Mutating a nanobody against a Burkholderiaceae type III secretion protein

Target, a type III secretion protein from Burkholderiaceae: MQPDDDDDVAQLGRAVIDSIMGDRFDEAEALLERLCVARPAARSLLIFPVAIAIRRGRPQDALHLVNGLHEDERPDLKALCLHALGDPLWHSYAVEHQDSPDPDISKAMRGLLGIERQAHGFEPAR

Starting nanobody, numbered sequentially rather than by an antibody scheme: DVQLVESGGGLVQAGGSLRLSCAASGFTSSFLAEYWGRQAPGKGREWVSFIFSDESITAYASSVKGRFTISRDNAKNTLYLQMNNLKPEDTALYYCAKLQGIRAIILTFSWGQGTQVTVSS

Co-folded model of the target and the binder:
Amino acid sequence: MQPDDDDDVAQLGRAVIDSIMGDRFDEAEALLERLCVARPAARSLLIFPVAIAIRRGRPQDALHLVNGLHEDERPDLKALCLHALGDPLWHSYAVEHQDSPDPDISKAMRGLLGIERQAHGFEPAR
Amino acid sequence: DVQLVESGGGLVQAGGSLRLSCAASGFTSSFLAEYWGRQAPGKGREWVSFIFSDESITAYASSVKGRFTISRDNAKNTLYLQMNNLKPEDTALYYCAKLQGIRAIILTFSWGQGTQVTVSS
Repeated sequence: MQPDDDDDVAQLGRAVIDSIMGDRFDEAEALLERLCVARPAARSLLIFPVAIAIRRGRPQDALHLVNGLHEDERPDLKALCLHALGDPLWHSYAVEHQDSPDPDISKAMRGLLGIERQAHGFEPAR
Repeated sequence: DVQLVESGGGLVQAGGSLRLSCAASGFTSSFLAEYWGRQAPGKGREWVSFIFSDESITAYASSVKGRFTISRDNAKNTLYLQMNNLKPEDTALYYCAKLQGIRAIILTFSWGQGTQVTVSS
């Protein structure tokens, strides 16, 4: 008998996203753990537990999640955690990686640098 | 701002196939999760399929599993839904949604307006 676990995974994935967007963090963490149990590969999606920790006001917890990665892995997440911590190293890190050959990394770094420019008086594009 | 435009819908006979596209334009950063939903006439919204950005998870509603395939082309910022063996109950407005991590710590969810799929018996 084949369980219909794709429906469960899809519902969990949607529910994780909805919970984070609604700032329901205890629910989001529980749903994310259930998703990771159902699909262990989801543990590689560190953006979700990082986002949850940062939005809870626990950026140190977010940094701990990414510190176990190899030095060259996910500089986007590390810069995000440092920025949330208010650690000035975030800026040097973002500048260092803004021209990364990985477009996901370079876009994330430029985005982070652009948010700080907007916070200092630049008007956002609409 | 990200604009999502679906295309590829149309009228098709039962048993036929269609390939839907969802093209993203505007400020496109990394998409973390992408999915297809649909809304049949007089019914609520129904999820169809989703994919995480690293393709670690793809999932399908049981009503479409084995018939539909979600995929993406990162170079074109385009999400696809290949729909095979279409049935009249697949008739719906199909729309895409994408979650991106714009502005570093803000997760932004964007929706397209949809493309109509009509399956005749």

All structures and binding outcomes here are computed predictions, not measurements.

1. Problem: What does S29F+R103P+A104G+I105G, in the binder's CDR1 and CDR3 loops, do? Solution: Predicted binding is about the same, so the starting nanobody remains the working design. The pose shifts and F29 settles against target D76, L80 and A108, while P103 trades target I115 for L112. G105 gives up isoleucine's packing against target I54 and L80, so gains and losses may cancel.

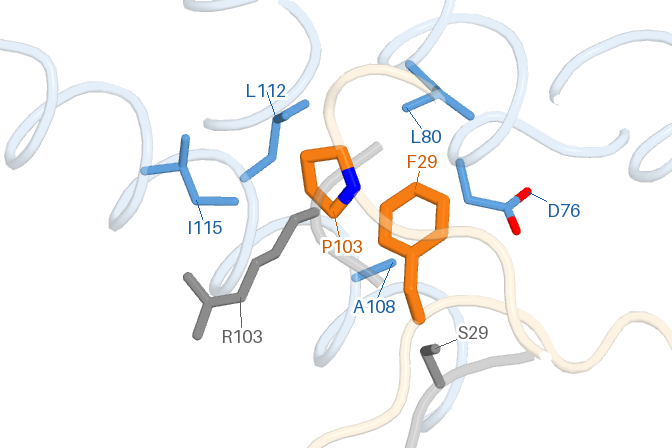
R103P and S29F near target D76, L80, A108, L112 and I115, with the old binder laid onto the new pose (old side chains gray, new orange, target blue). In every panel, a dashed line is a polar contact in that particular model; the description keeps to bonds found in a majority of the models.

2. Problem: How does CDR3 take to R103I+F109I? Solution: Predicted binding is stronger, and this becomes the working design. R103 lies against target I115, whereas I103 only grazes target L80, G111 and L112. Binder residue 109 moves from target I17 to M21. Removing a charge from largely nonpolar surroundings may help, but neither mutation is tested alone.

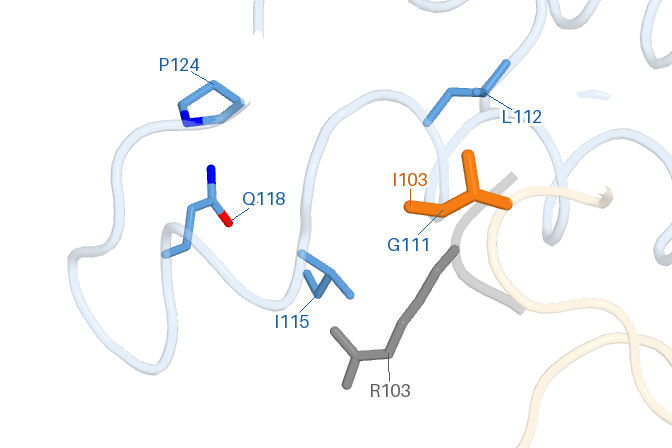
R103I near target G111, L112 and I115.

3. Problem: What follows from I57S+T108L, in CDR2 and CDR3? Solution: Predicted binding is much weaker, with no reliable placement of the binder. I57 normally nestles among target L35, R39 and A42, while T108 hardly reaches target M21. A small, polar serine probably cannot replace that packing, although L108 may share the blame.

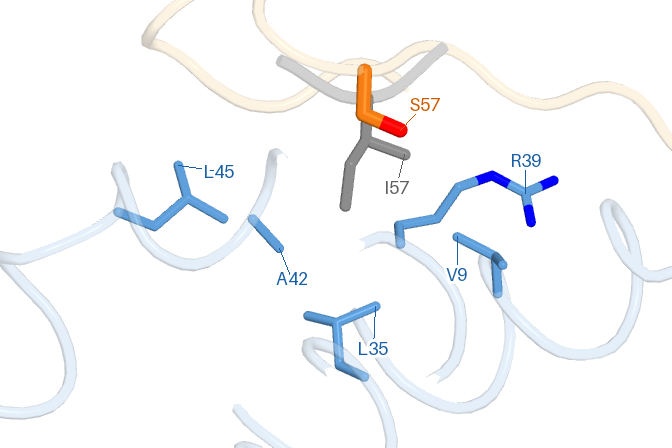
I57S laid onto the earlier pose, near target L35, R39 and A42.

4. Problem: How does Y35L+F50I+F52L, across CDR1 and CDR2, fare? Solution: Predicted binding is far weaker, and no convincing complex emerges. In the working design, binder Y35 rests on target R14, F50 on target G13, and F52 on target L35, L45 and F48. Smaller, branched side chains probably fail to cover the surface as these flat rings do.

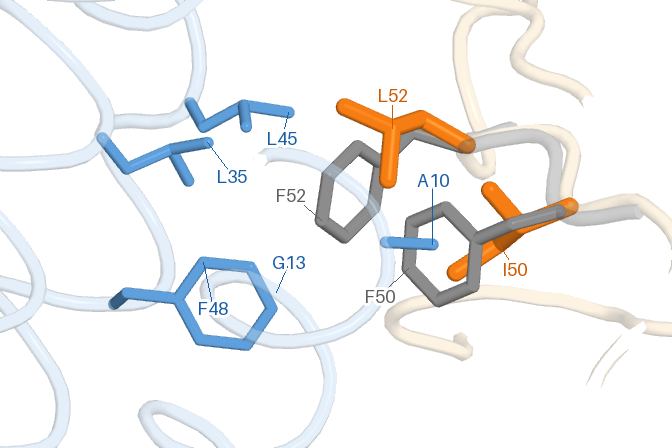
F52L and F50I laid onto the earlier pose, near target G13, L35, L45 and F48.

5. Problem: What about F50Y+I57T, both in CDR2? Solution: The variant has much weaker predicted binding and an uncertain pose. Each mutation brings a hydroxyl to a packing site, residue 50 against target G13 and residue 57 against target L35, R39 and A42. Burying hydroxyls without hydrogen-bond partners is costly, which may explain the result.

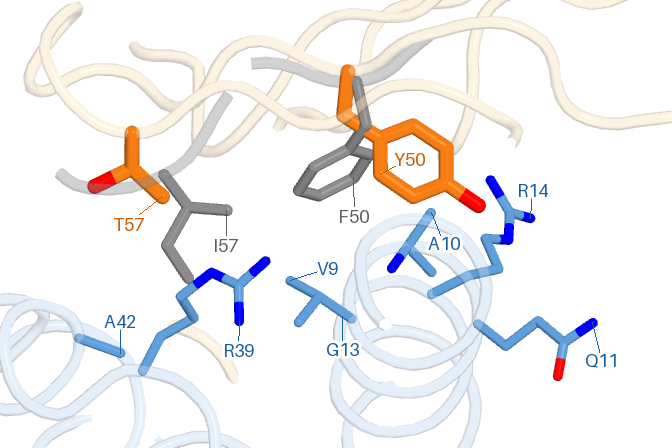
F50Y and I57T laid onto the earlier pose, near target A10, G13, R39 and A42.

6. Problem: What does S53R do alone in CDR2? Solution: Predicted binding is weaker, so serine stays. S53 has no consistent partner on the target, and the arginine variant cannot be placed with confidence. The contacts leave this loss unexplained.

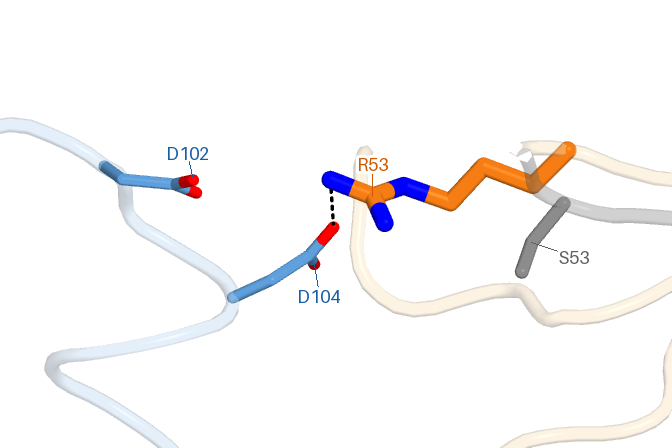
S53R near target D102 and D104.

7. Problem: Where does S29F+G101L+A104G+I106R, in CDR1 and CDR3, lead? Solution: To stronger predicted binding, and all four mutations are kept. S29 only brushes target K107, but in the shifted pose F29 lies against target D76, L80, A108 and L112. L101 also reaches target L80, where glycine has no steady contact. G104 and R106 make little contact, so added hydrophobic coverage around target L80 is the likeliest reason.

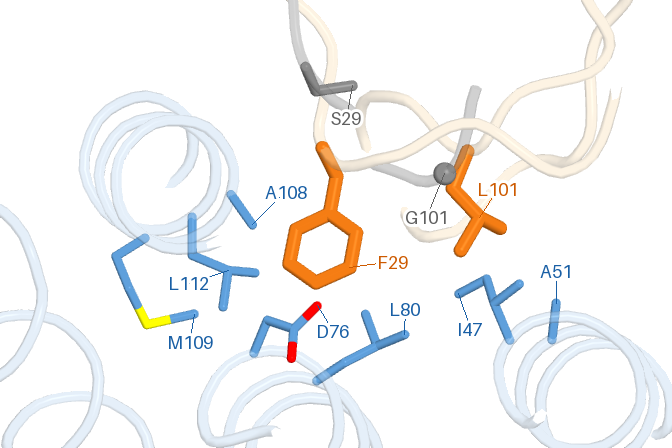
S29F and G101L near target D76, L80, A108 and L112, with the old binder laid onto the new pose.

8. Problem: What happens with L32I+I105G+I109F, in the same two loops? Solution: Predicted binding is stronger, giving a new working design. I32 keeps leucine's contacts with target I47 and F48, F109 returns from target M21 to I17, and G105 surrenders packing against target I54 and L80. As the binder shifts, its S30 hydrogen-bonds to target D76 and its T28 meets target K107, while F29 leaves target D76, L80 and A108. The gain may come from this reseating.

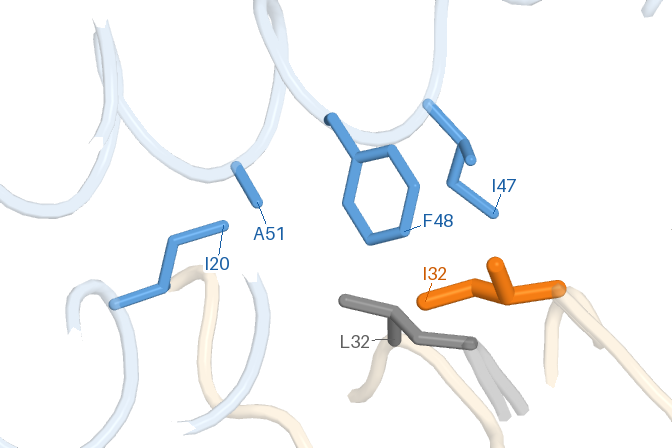
L32I near target I20, I47, F48 and A51.

9. Problem: How does CDR3 respond to G105W+F109K? Solution: Predicted binding comes out weaker. Unlike glycine, W105 packs broadly, reaching target I47, I54 and L80 among others. K109 exchanges target I17 for M21 and a salt bridge to target D18. However, the pose moves and binder S30 loses its bond to target D76. The new contacts apparently do not repay those displaced.

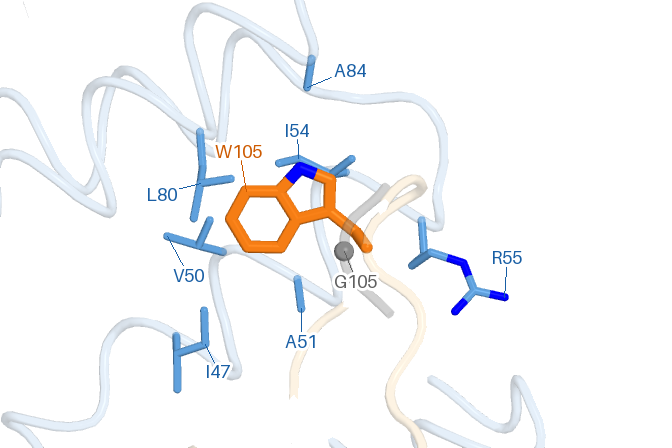
G105W near target I47, A51, I54, R55 and L80.

10. Problem: What is the effect of F29Y+F52Y+A59H, in CDR1 and CDR2? Solution: Predicted binding is much weaker. Binder residue 29 moves from target G111 to L112 and I115, and residue 59 from target D6 to V9, while Y52 stays on target L45 and F48. The shift separates binder S56 from target A41, and I57 from target R39. More polar rings may suit these hydrophobic partners poorly.

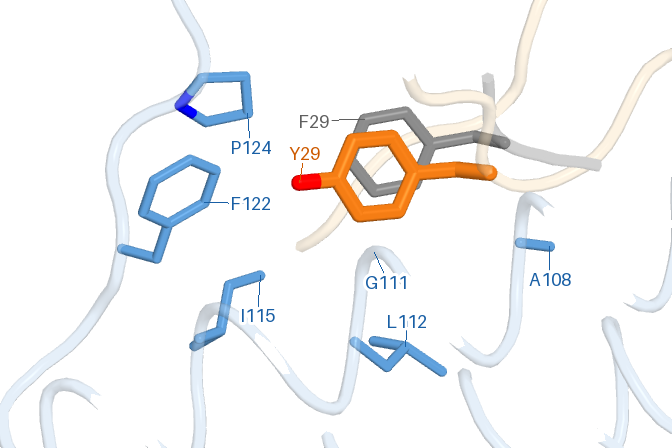
F29Y near target G111, L112 and I115.

11. Problem: What comes of S53R+T58I+T108E, in CDR2 and CDR3? Solution: Predicted binding is stronger, and all three carry forward. Where serine only skims the surface, R53 forms a salt bridge with target D76 and lies along target R74 and D104, despite R74's like charge. I58 and E108 remain at the fringe, near target D6 and M21 respectively. The bridge is a plausible cause, but S53R alone loses in variant 6, so any benefit seems to depend on the altered pose or accompanying mutations.

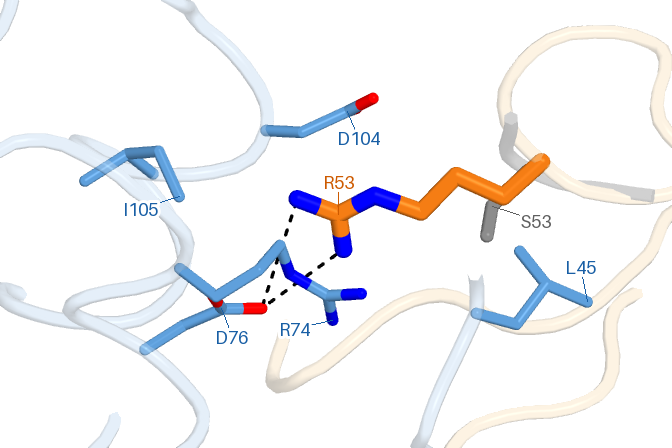
S53R near target R74, D76 and D104.

12. Problem: What does the single CDR3 mutation G104Y do? Solution: It gives stronger predicted binding and joins the working design. Glycine scarcely meets target I54 and R55, whereas tyrosine rests on target H83 and makes a backbone hydrogen bond to target R55. Binder T28 also gains a bond to the backbone of target K107, although R106 loses packing against target R55. The credit belongs to this mutation, perhaps through both its ring and small adjustments elsewhere.

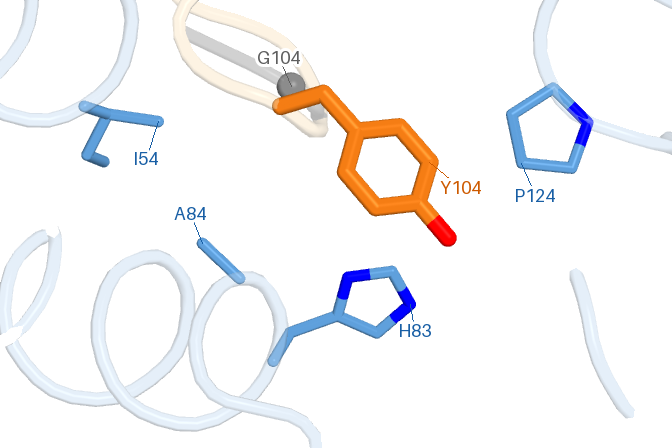
G104Y near target I54, H83 and A84.

13. Problem: How does F27S+I58R+L101T, one mutation per CDR, compare? Solution: Predicted binding is far weaker. F27 covers target G111, G114 and Q118, but serine only grazes G111. L101 spans target I47, A51 and L80, of which threonine keeps just I47. R58 finds no steady partner, and hydrogen bonds to target D7, R74 and K107 disappear. Shrinking two hydrophobic side chains probably does most of the harm.

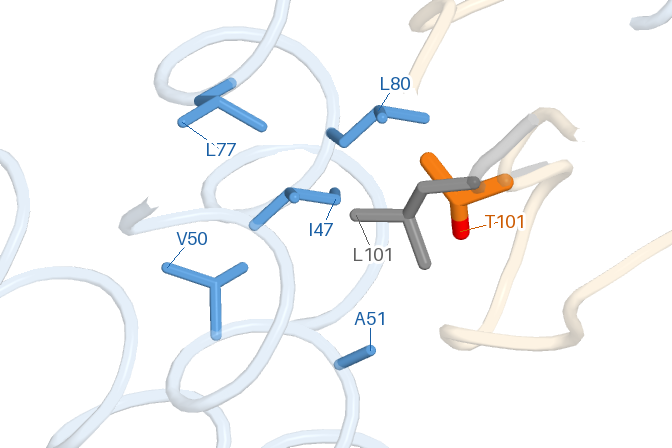
L101T near target I47, A51 and L80.

14. Problem: What if CDR3 carries Q100E+I102L+Y104G? Solution: Predicted binding is weaker. Binder residue 100 still lacks a steady contact, and 102 still only brushes target L80. G104 retains the backbone bond to target R55 but loses target H83, and binder T28 loses its bond to target K107. This suggests that the tyrosine's value goes beyond its backbone bond.

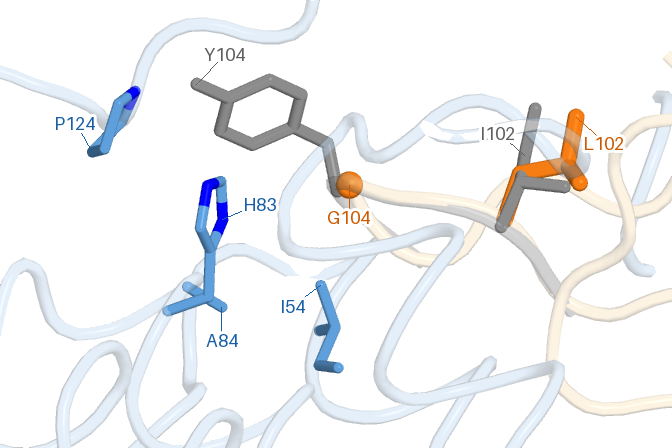
Y104G and I102L, with target I54, H83 and A84.

15. Problem: Which way does S30T+Y104G+L107F, in CDR1 and CDR3, go? Solution: Toward much weaker predicted binding. T30 lacks serine's hydrogen bonds to target R74 and D76, perhaps because its extra methyl group fits poorly. G104 loses target H83 and R55. F107 keeps target I20 but swaps I17 and M21 for F48 and A51. With three contact sites disturbed, the loss cannot be assigned to one.

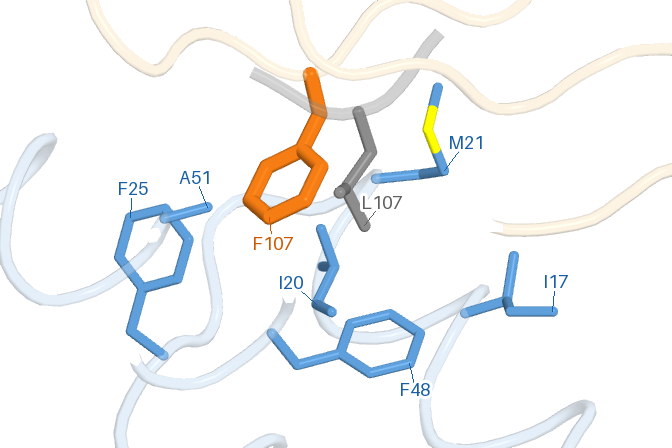
L107F near target I17, I20, M21, F48 and A51.

16. Problem: What does Q100D+I102L do in CDR3, with Y104 left in place? Solution: Predicted binding is weaker, which the mutated residues' contacts do not explain. Residue 100 has no stable partner before or after, and 102 stays at the edge of target L80. An indirect effect on loop shape is possible, since binder T28 and S30 lose their bonds to target K107 and R74.

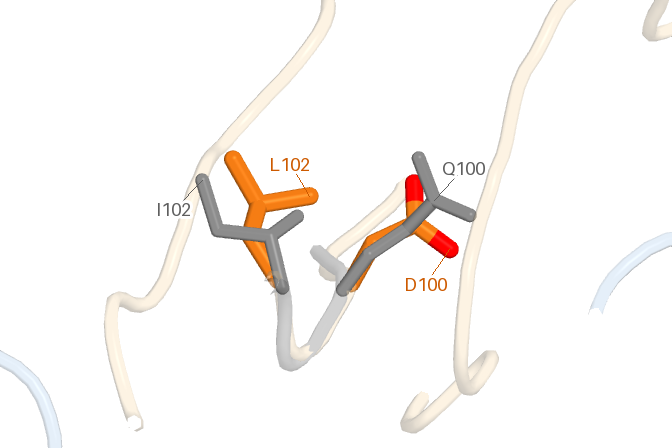
I102L and Q100D, with no target residue close enough to draw.

17. Problem: How does R53P+I103L, in CDR2 and CDR3, turn out? Solution: Much weaker predicted binding results. P53 touches target L45 but forfeits arginine's salt bridge to target D76 and its packing on target R74 and D104. Proline may also strain the loop. L103 keeps target H83 and I115 and adds L112, making residue 53 the likelier culprit.

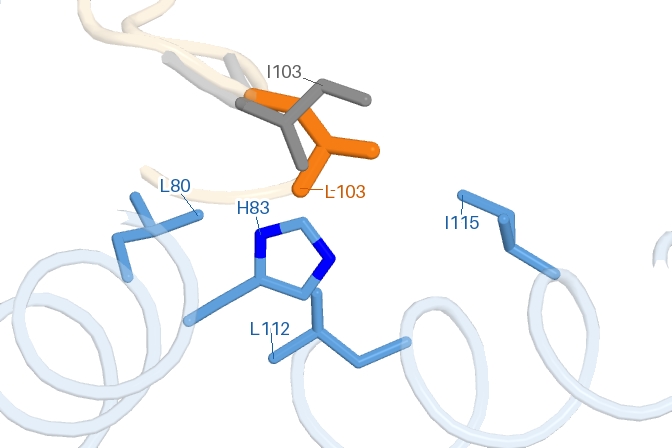
I103L near target H83, L112 and I115.

18. Problem: What about R53L+I102L, in the same loops? Solution: Predicted binding is weaker, and the working design stands. L53 still meets target D104 but cannot form a salt bridge with target D76, while L102 remains marginal at target L80. Binder T28 and N77 also lose their interactions with target K107. The missing charge may matter, though I102L appears in two other weaker variants and could contribute.

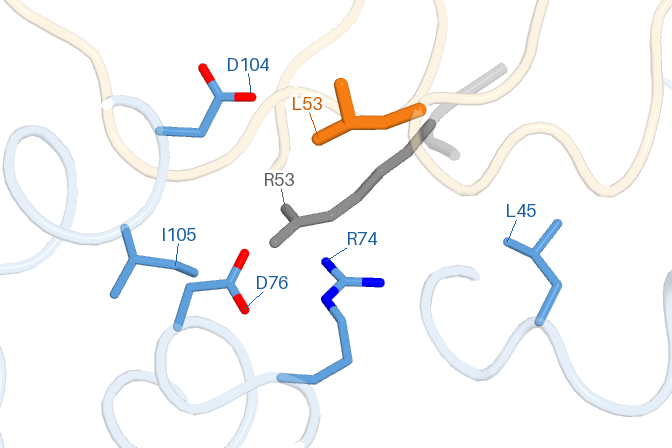
R53L near target R74, D76 and D104.

The best design is variant 12, with a confidently modelled interface and much stronger predicted binding than the start. It carries S29F+L32I+S53R+T58I+G101L+R103I+A104Y+I105G+I106R+T108E.

Final sequence: DVQLVESGGGLVQAGGSLRLSCAASGFTFSFIAEYWGRQAPGKGREWVSFIFRDESIIAYASSVKGRFTISRDNAKNTLYLQMNNLKPEDTALYYCAKLQLIIYGRLEFSWGQGTQVTVSS

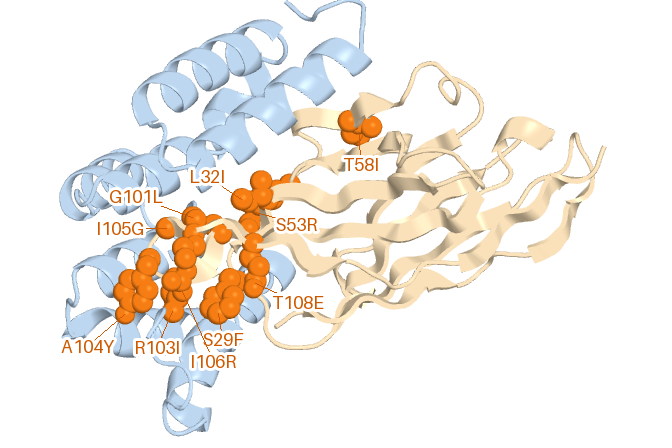
The final complex, with the target pale blue, the binder pale orange and side chains that differ from the start as orange spheres.

What does this target want from a binder? The predictions favor broad hydrophobic coverage of its helices. In CDR2, that means F50 on target V9 and A10, F52 on target L45 and F48, and I57 among target L35, R39 and A42. In CDR1, the rings of F27 and F29 lie around target G111, and I32 meets target I47 and F48. In CDR3, L101 spans target I47, A51 and L80, nonpolar I103 and aromatic Y104 meet target H83, and L99, L107 and F109 gather around target I17.

The predictions also favor specific polar contacts: a small S30 bonding to target R74 and D76, T28 bonding to the backbone of target K107 and, in this pose, a positive R53 paired with target D76. Framework residues K65 and R72 add salt bridges to target D6 and D104.

They disfavor variants that make binder positions 27, 50, 52, 57 or 101 smaller or more polar, enlarge 30 and 107, pair a bulky 105 with a charged 109, combine an acidic 100 with L102, or remove R53 or Y104 once established. Most of these mutations are tested in groups, so the warnings apply more firmly to the combinations than to any single residue.